The target was carboxyvinyl-carboxyphosphonate phosphorylmutase from Klebsiella, possibly a single domain of it.

Target sequence: MNFNTLHQQNQPLLLANAWDASSAQAAQQAGYQALGSSSAAIAAMLGYEDGEEMSFDELLYIVSRIKAVSELPLSVDLEAGYSATTSHIIDNIQRLAHLGVSGINLEDSHVVNNTRRRLDDAVVFAAKIQEITHACPDMFVNVRTDTFSSQRTKCTG

Starting minibinder: MRRVRIILKEGEKIISATLEREENFEEFKRVVKALIKRLEFEEPDVVLSVNGDEAFLRRLFAD

Predicted complex (target, then binder):
Amino acid sequence: MNFNTLHQQNQPLLLANAWDASSAQAAQQAGYQALGSSSAAIAAMLGYEDGEEMSFDELLYIVSRIKAVSELPLSVDLEAGYSATTSHIIDNIQRLAHLGVSGINLEDSHVVNNTRRRLDDAVVFAAKIQEITHACPDMFVNVRTDTFSSQRTKCTG
Amino acid sequence: MRRVRIILKEGEKIISATLEREENFEEFKRVVKALIKRLEFEEPDVVLSVNGDEAFLRRLFAD
Repeated sequence: MNFNTLHQQNQPLLLANAWDASSAQAAQQAGYQALGSSSAAIAAMLGYEDGEEMSFDELLYIVSRIKAVSELPLSVDLEAGYSATTSHIIDNIQRLAHLGVSGINLEDSHVVNNTRRRLDDAVVFAAKIQEITHACPDMFVNVRTDTFSSQRTKCTG
Repeated sequence: MRRVRIILKEGEKIISATLEREENFEEFKRVVKALIKRLEFEEPDVVLSVNGDEAFLRRLFAD
């Protein structure tokens, strides 16, 4: 069952957060209908303070481990997309789709100077979402609104 | 603050939008309006969820 089917139900959809194989198995054994990746929990497990401090390849690896042990539909938190360009964001989403990921969360922001985020103009953001949904028609897209309060300055030691 | 999610569905078109923080409500409205226009929704089915409590709504969501 994919996210589109789950979100067409007349009943609430309950997601359990997962950050590793054990949490994914526990959620499946508890009877949840779907999984959502917890970028905060994954970041904390990896020693990062923010989700986009990890690389997309690190995220992809964690996602692969979750998909290896659970048949539940999975939504992945992509933050701002792990790239400044829409075409690269689409590539990231397609890699997730190849792992069997059913949905994504994407913020209305973009990355500046590798670590700084800016709020997208709503019209520009909607155009980005149109491109994504056109390129990835089977991926369930959830847009998450955010503010500049999520801006991070990377520590440089 | 309550987390709010809206799901818009019309035919095979589906999009979801989530408001995480109350202070973002005006930006949330702008994004939803822009998505409706850009994705060409005319009379979508609407699902509203507040802190995971979903309701299926068929109505014009005035922006």

All structures and binding outcomes below were computed, and none was measured.

## Mutant 1: N24D, E27R

Predicted affinity increased with N24D and E27R. In the binder's first helix, Glu27 had sat near the like-charged target Asp108. Arg27 formed a salt bridge there, kept the packing against target Leu119 and hydrogen-bonded to target Thr147. Loop residue Asp24 gained a hydrogen bond to the Thr147 backbone but brought negative charge near target Asp146. Turning repulsion into attraction at position 27 probably helped, though neither substitution was tested alone. Both were carried forward.

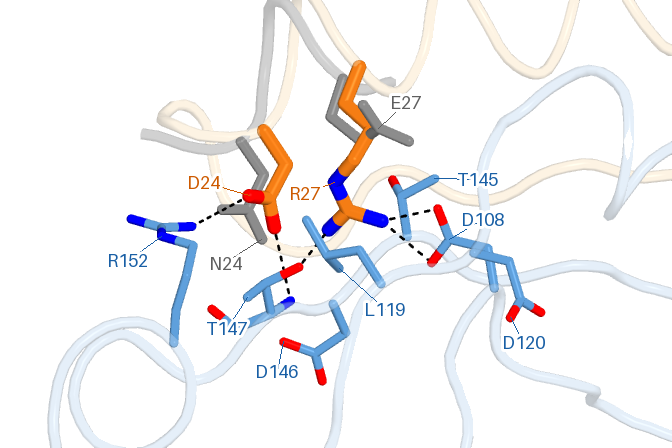
E27R and N24D near target Asp108, Leu119, Asp146 and Thr147, with old side chains gray, new ones orange and target residues blue. Only one of the repeated predictions is pictured each time, with dashes for its possible hydrogen bonds; some don't hold up in repeat predictions, and the text doesn't count them.

## Mutant 2: E20R, D24H

With E20R and D24H in the binder's loop, the mutant was predicted to bind worse than the best design so far. Arg20 formed a salt bridge with target Asp146, but approached the positive target Arg144 and lost Glu20's backbone hydrogen bond to target Thr145. His24 lay against target Phe148, giving up the bond to Thr147. Either change could have been responsible, and neither was kept.

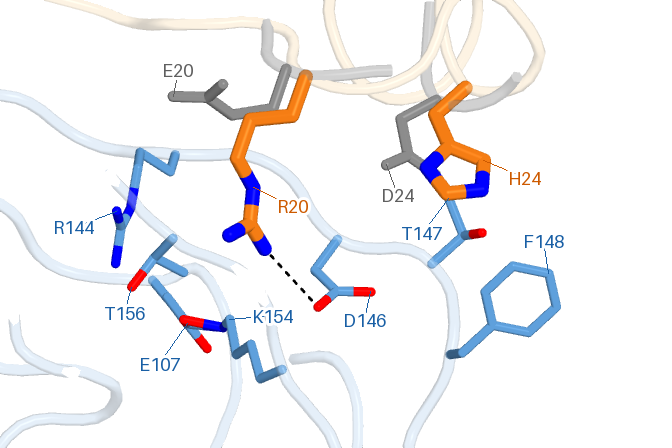
E20R and D24H near target Arg144, Asp146, Thr147 and Phe148.

## Mutant 3: R5E, D24G

R5E with D24G decreased predicted affinity and was dropped. Position 5, on the binder's first strand, only grazed the target before and after. Gly24 had no consistent contact, and binder Glu20 traded its packing and backbone bond for a salt bridge with target Arg144. Glycine may have loosened the loop, although the charge reversal at position 5 could also have contributed.

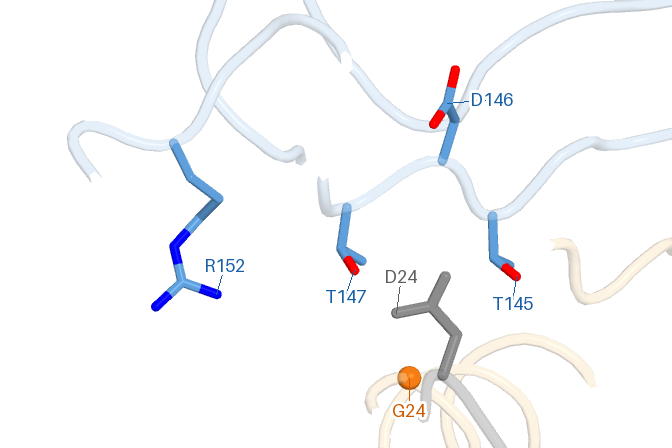
D24G near target Thr145, Asp146 and Thr147.

## Mutant 4: R5H, E54T

R5H and E54T left predicted affinity about the same and were not retained. Arg5 had brushed target Phe140 and Asn142, and His5 made similarly faint contact with His7 and Asn142. Position 54, in the binder's second helix, had no lasting target contact in either form.

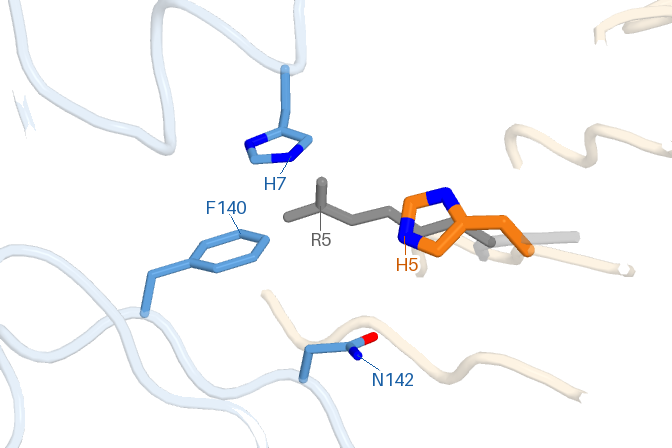
R5H near target His7, Phe140 and Asn142.

## Mutant 5: E20V, R27Y

The mutant carrying E20V and R27Y was predicted to bind far worse and was discarded. The binder could no longer be placed reliably on the target. Valine lacks the reach and charge of Glu20, which had lain against target Arg144, and tyrosine cannot form a salt bridge with target Asp108. Losing both may explain the size of the drop.

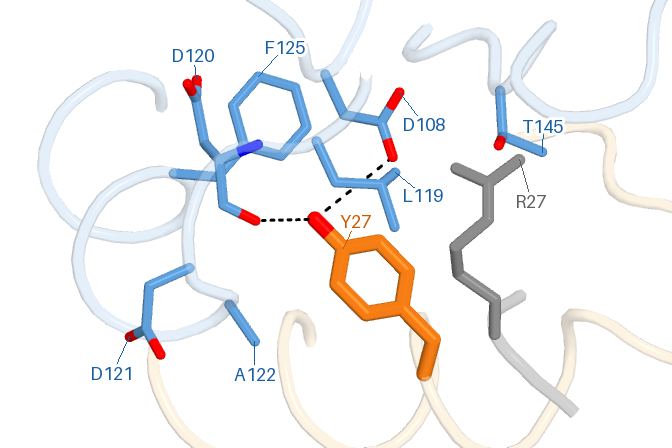
R27Y near target Asp108, Leu119 and Ala122.

## Mutant 6: G52E

G52E increased predicted affinity and was carried forward. Neither glycine nor glutamate at this binder loop position touched the target consistently. Elsewhere, binder Thr18 gained packing against target Arg144, but the contacts offered no clear explanation for the improvement.

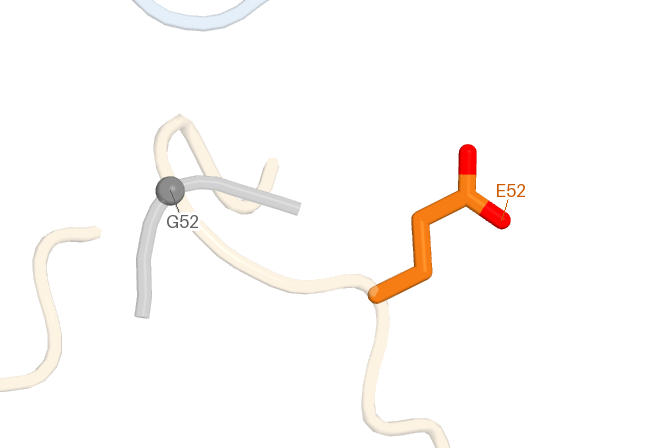
G52E, with the old binder laid onto the new pose and no target residue close enough to draw.

## Mutant 7: D45K

The binder with D45K was predicted to bind about as well as the best design so far, which stayed in place. This third-strand position made no steady target contact with either charge.

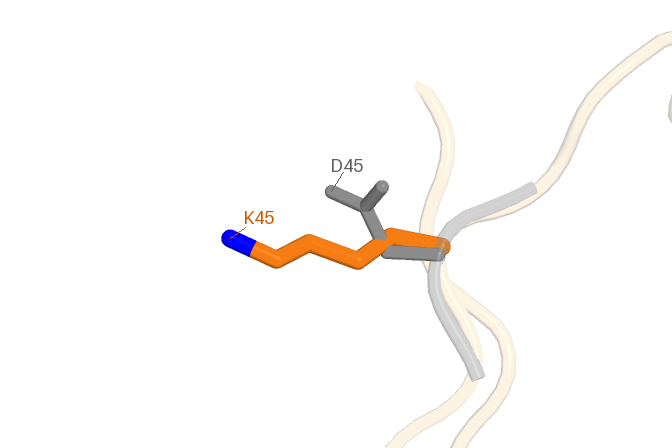
D45K, with no target residue close enough to draw.

## Mutant 8: R5K, S16P

Predicted affinity decreased sharply with R5K and S16P, and both were dropped. Lys5 kept the hydrogen bond that Arg5 now made to target His7. Ser16, on the binder's second strand, had paired its backbone with target Val141 and Val143 and hydrogen-bonded to Asn142. Pro16 lost the bonds to Val141 and Asn142, and neighbouring binder Ile15 lost its packing on Val141. Proline has no backbone NH to donate, so broken strand pairing was the likely cause.

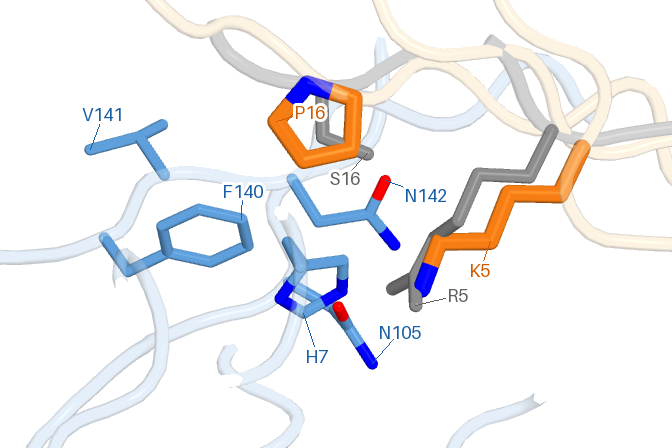
S16P and R5K near target His7, Phe140, Val141 and Asn142.

## Mutant 9: N51Q

N51Q made little difference to predicted affinity and was not kept. Neither amide at this binder loop position engaged the target. Binder Thr18 lost its packing on target Arg144, suggesting that this contact did not account for the gain from G52E.

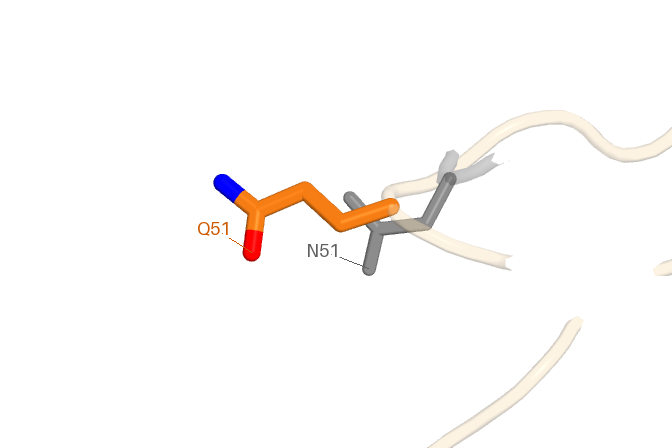
N51Q, with no target residue close enough to draw.

## Mutant 10: S16G, R38A

Combining S16G and R38A left predicted affinity essentially level, so neither was adopted. Gly16 lost serine's contacts with target Phe140 and Asn142 but preserved the backbone bonds to Val141 and Val143. In the binder's first helix, Arg38 had lain across target Ala126, Ala127 and Gln130 and hydrogen-bonded to Gln130, whereas Ala38 touched only Ala126. Both side chains appeared dispensable.

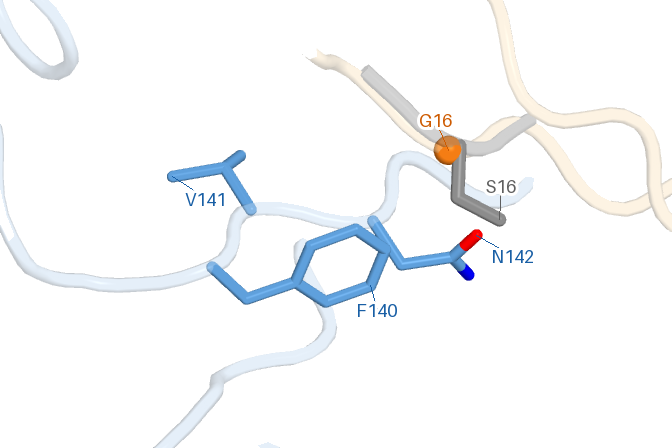
S16G near target Phe140, Val141 and Asn142.

## Mutant 11: L39K

L39K caused a large decrease in predicted affinity and was rejected. Leu39, in the binder's first helix, had rested against target Gln130, and with lysine no dependable binding arrangement emerged. A charge may be poorly tolerated where the helices meet, or leucine may support the binder's own fold. The lost contact alone did not explain so large an effect.

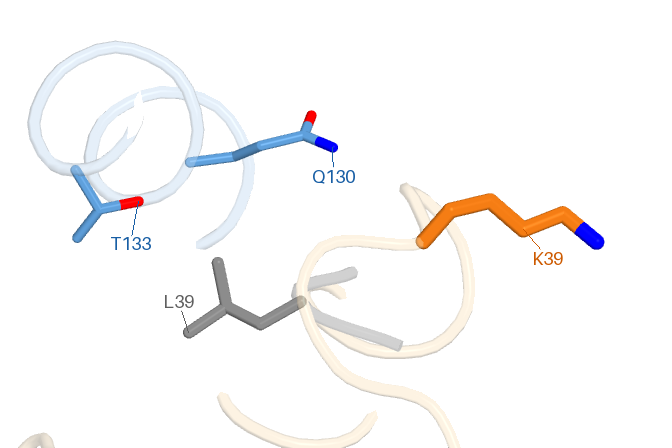
L39K near target Gln130 and Thr133, with the mutant laid onto the earlier design's pose.

## Mutant 12: I7V, R38A

With I7V and R38A, predicted binding was much as before, and the pair was set aside. Val7 on the binder's first strand still packed against target His7, despite being smaller than isoleucine. Ala38 again kept only target Ala126, further evidence that arginine's bonds to Gln130 added little.

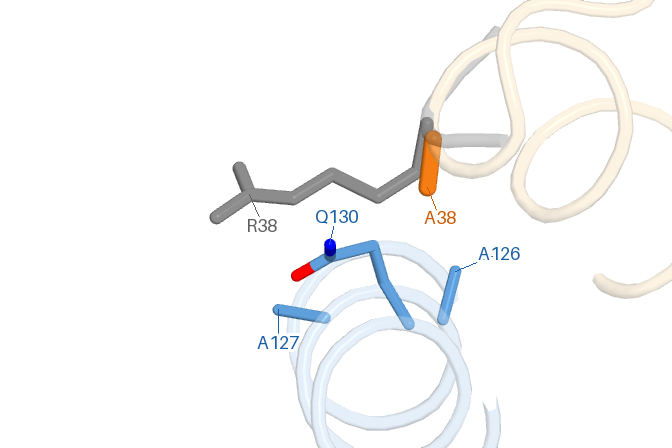
R38A near target Ala126, Ala127 and Gln130.

## Mutant 13: S16G, N51Q

S16G together with N51Q produced no clear shift in predicted affinity and was not carried forward. Binder Gly16 maintained the backbone pairing with target Val141 and Val143, while Gln51 stayed out of contact.

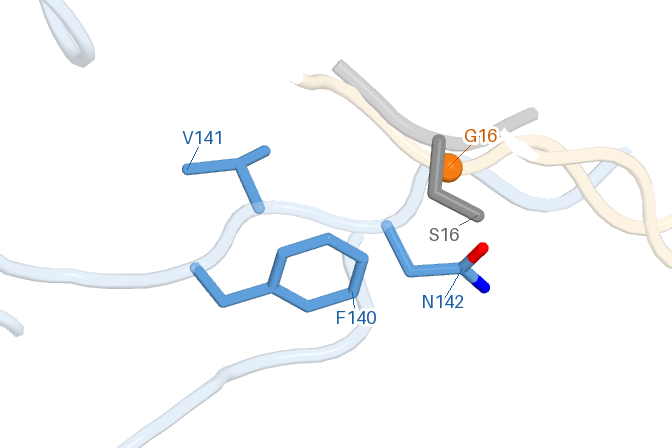
S16G beside target Phe140, Val141 and Asn142.

## Mutant 14: S16G

On its own, S16G also left predicted affinity about unchanged, and serine was retained. The backbone bonds survived while the contacts with target Phe140 and Asn142 disappeared. Because proline, unlike glycine, had broken the bond to Val141, binder position 16 seemed to matter mainly for its backbone.

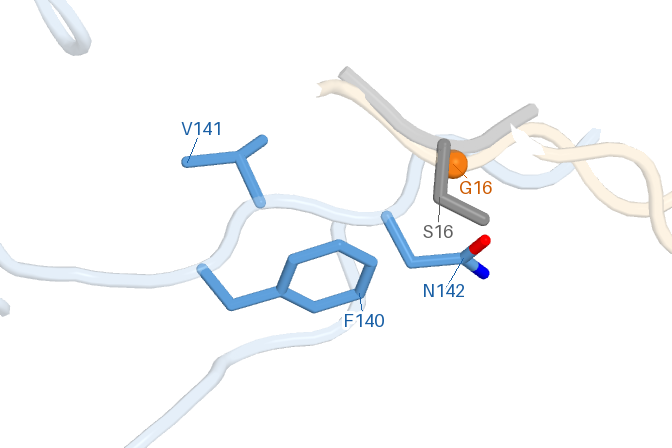
The single substitution S16G near target Phe140, Val141 and Asn142.

## Mutant 15: R27Y, A34I

R27Y and A34I, both in the binder's first helix, gave a mutant predicted to bind worse, and it was dropped. Tyr27 packed against target Asp108, Leu119, Ala122 and Thr145 and hydrogen-bonded to the Asp120 backbone, but lost the salt bridge and the bond to the Asp146 backbone. Ile34 extended alanine's contact with Ala122 to Val123 and Ala126. As in mutant 5, losing the charge pair was a plausible cause, though crowding by Ile34 could not be excluded.

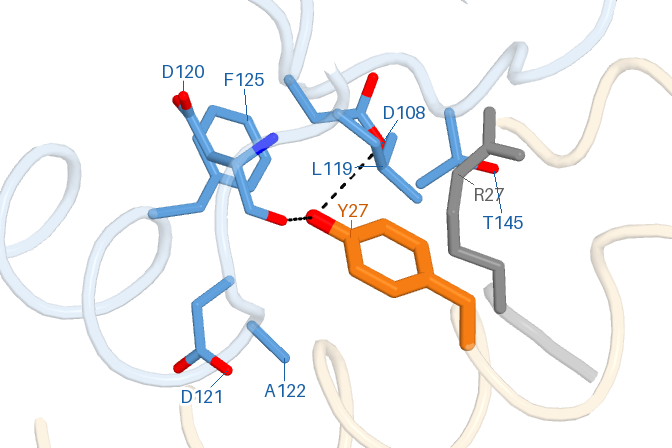
R27Y near target Asp108, Leu119, Asp120, Ala122 and Thr145.

## Mutant 16: R21E

Predicted affinity held roughly steady with R21E, which was not kept. Arginine and glutamate at this binder loop position both lay against the uncharged target Thr147, a contact apparently indifferent to charge.

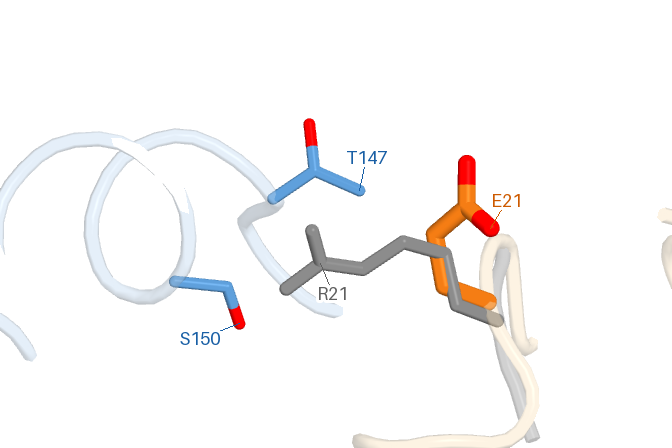
R21E near target Thr147 and Ser150.

## Mutant 17: R5T

The R5T mutant was predicted to bind about equally well and was not adopted. Binder Thr5 lost arginine's hydrogen bond to target His7 and only skimmed Asn142, so that bond seemed to contribute little.

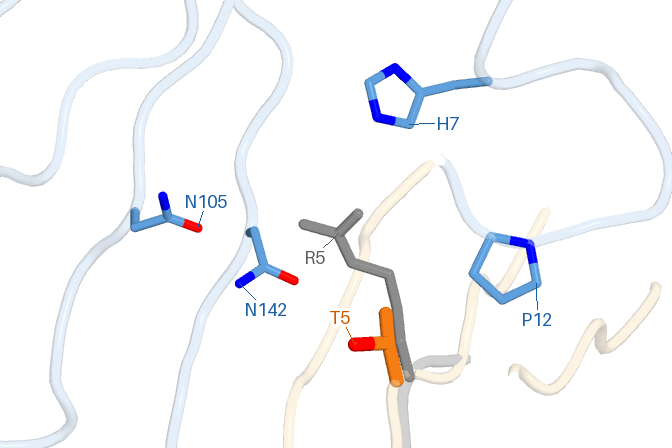
R5T near target His7 and Asn142.

## Final design

Mutant 6, carrying N24D, E27R and G52E, was the best overall. It had a confidently modelled interface and was predicted to bind far better than the starting design.

Final sequence: MRRVRIILKEGEKIISATLEREEDFERFKRVVKALIKRLEFEEPDVVLSVNEDEAFLRRLFAD

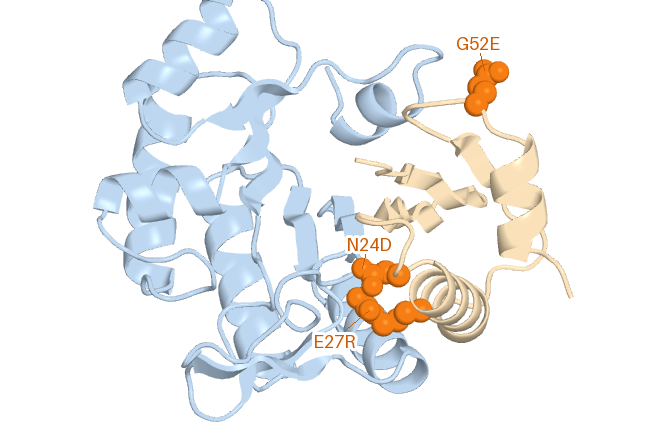
The whole final complex, with the target pale blue, the binder pale orange and side chains that differ from the start as orange spheres.

## What the target wants from a binder

The predictions favored a binder strand that pairs through positions 16 and 18 with the backbone of target Val141, Val143 and Thr145. Serine or glycine suited position 16, whereas proline is best avoided. Binder Ile14 and Ile15 added nonpolar packing against target Phe140 and Val141.

On the first helix, the predictions favored arginine at position 27 opposite target Asp108, over glutamate or tyrosine, although it was never changed alone. Position 39 favored leucine and did not tolerate lysine. Binder Val31, Ala34 and Leu35 supplied hydrophobic cover for the target helix from Ala122 to Ile129, though positions 31 and 35 went untested.

In the loop, the predictions favored keeping Glu20 beside target Arg144 and Asp24 near Thr145 and Thr147, since every mutant replacing either fared worse, always alongside a second substitution. Glu52 was favored for reasons the contacts did not reveal. Binder positions 5, 7, 21, 38, 45, 51 and 54 each accepted at least one replacement with little predicted effect.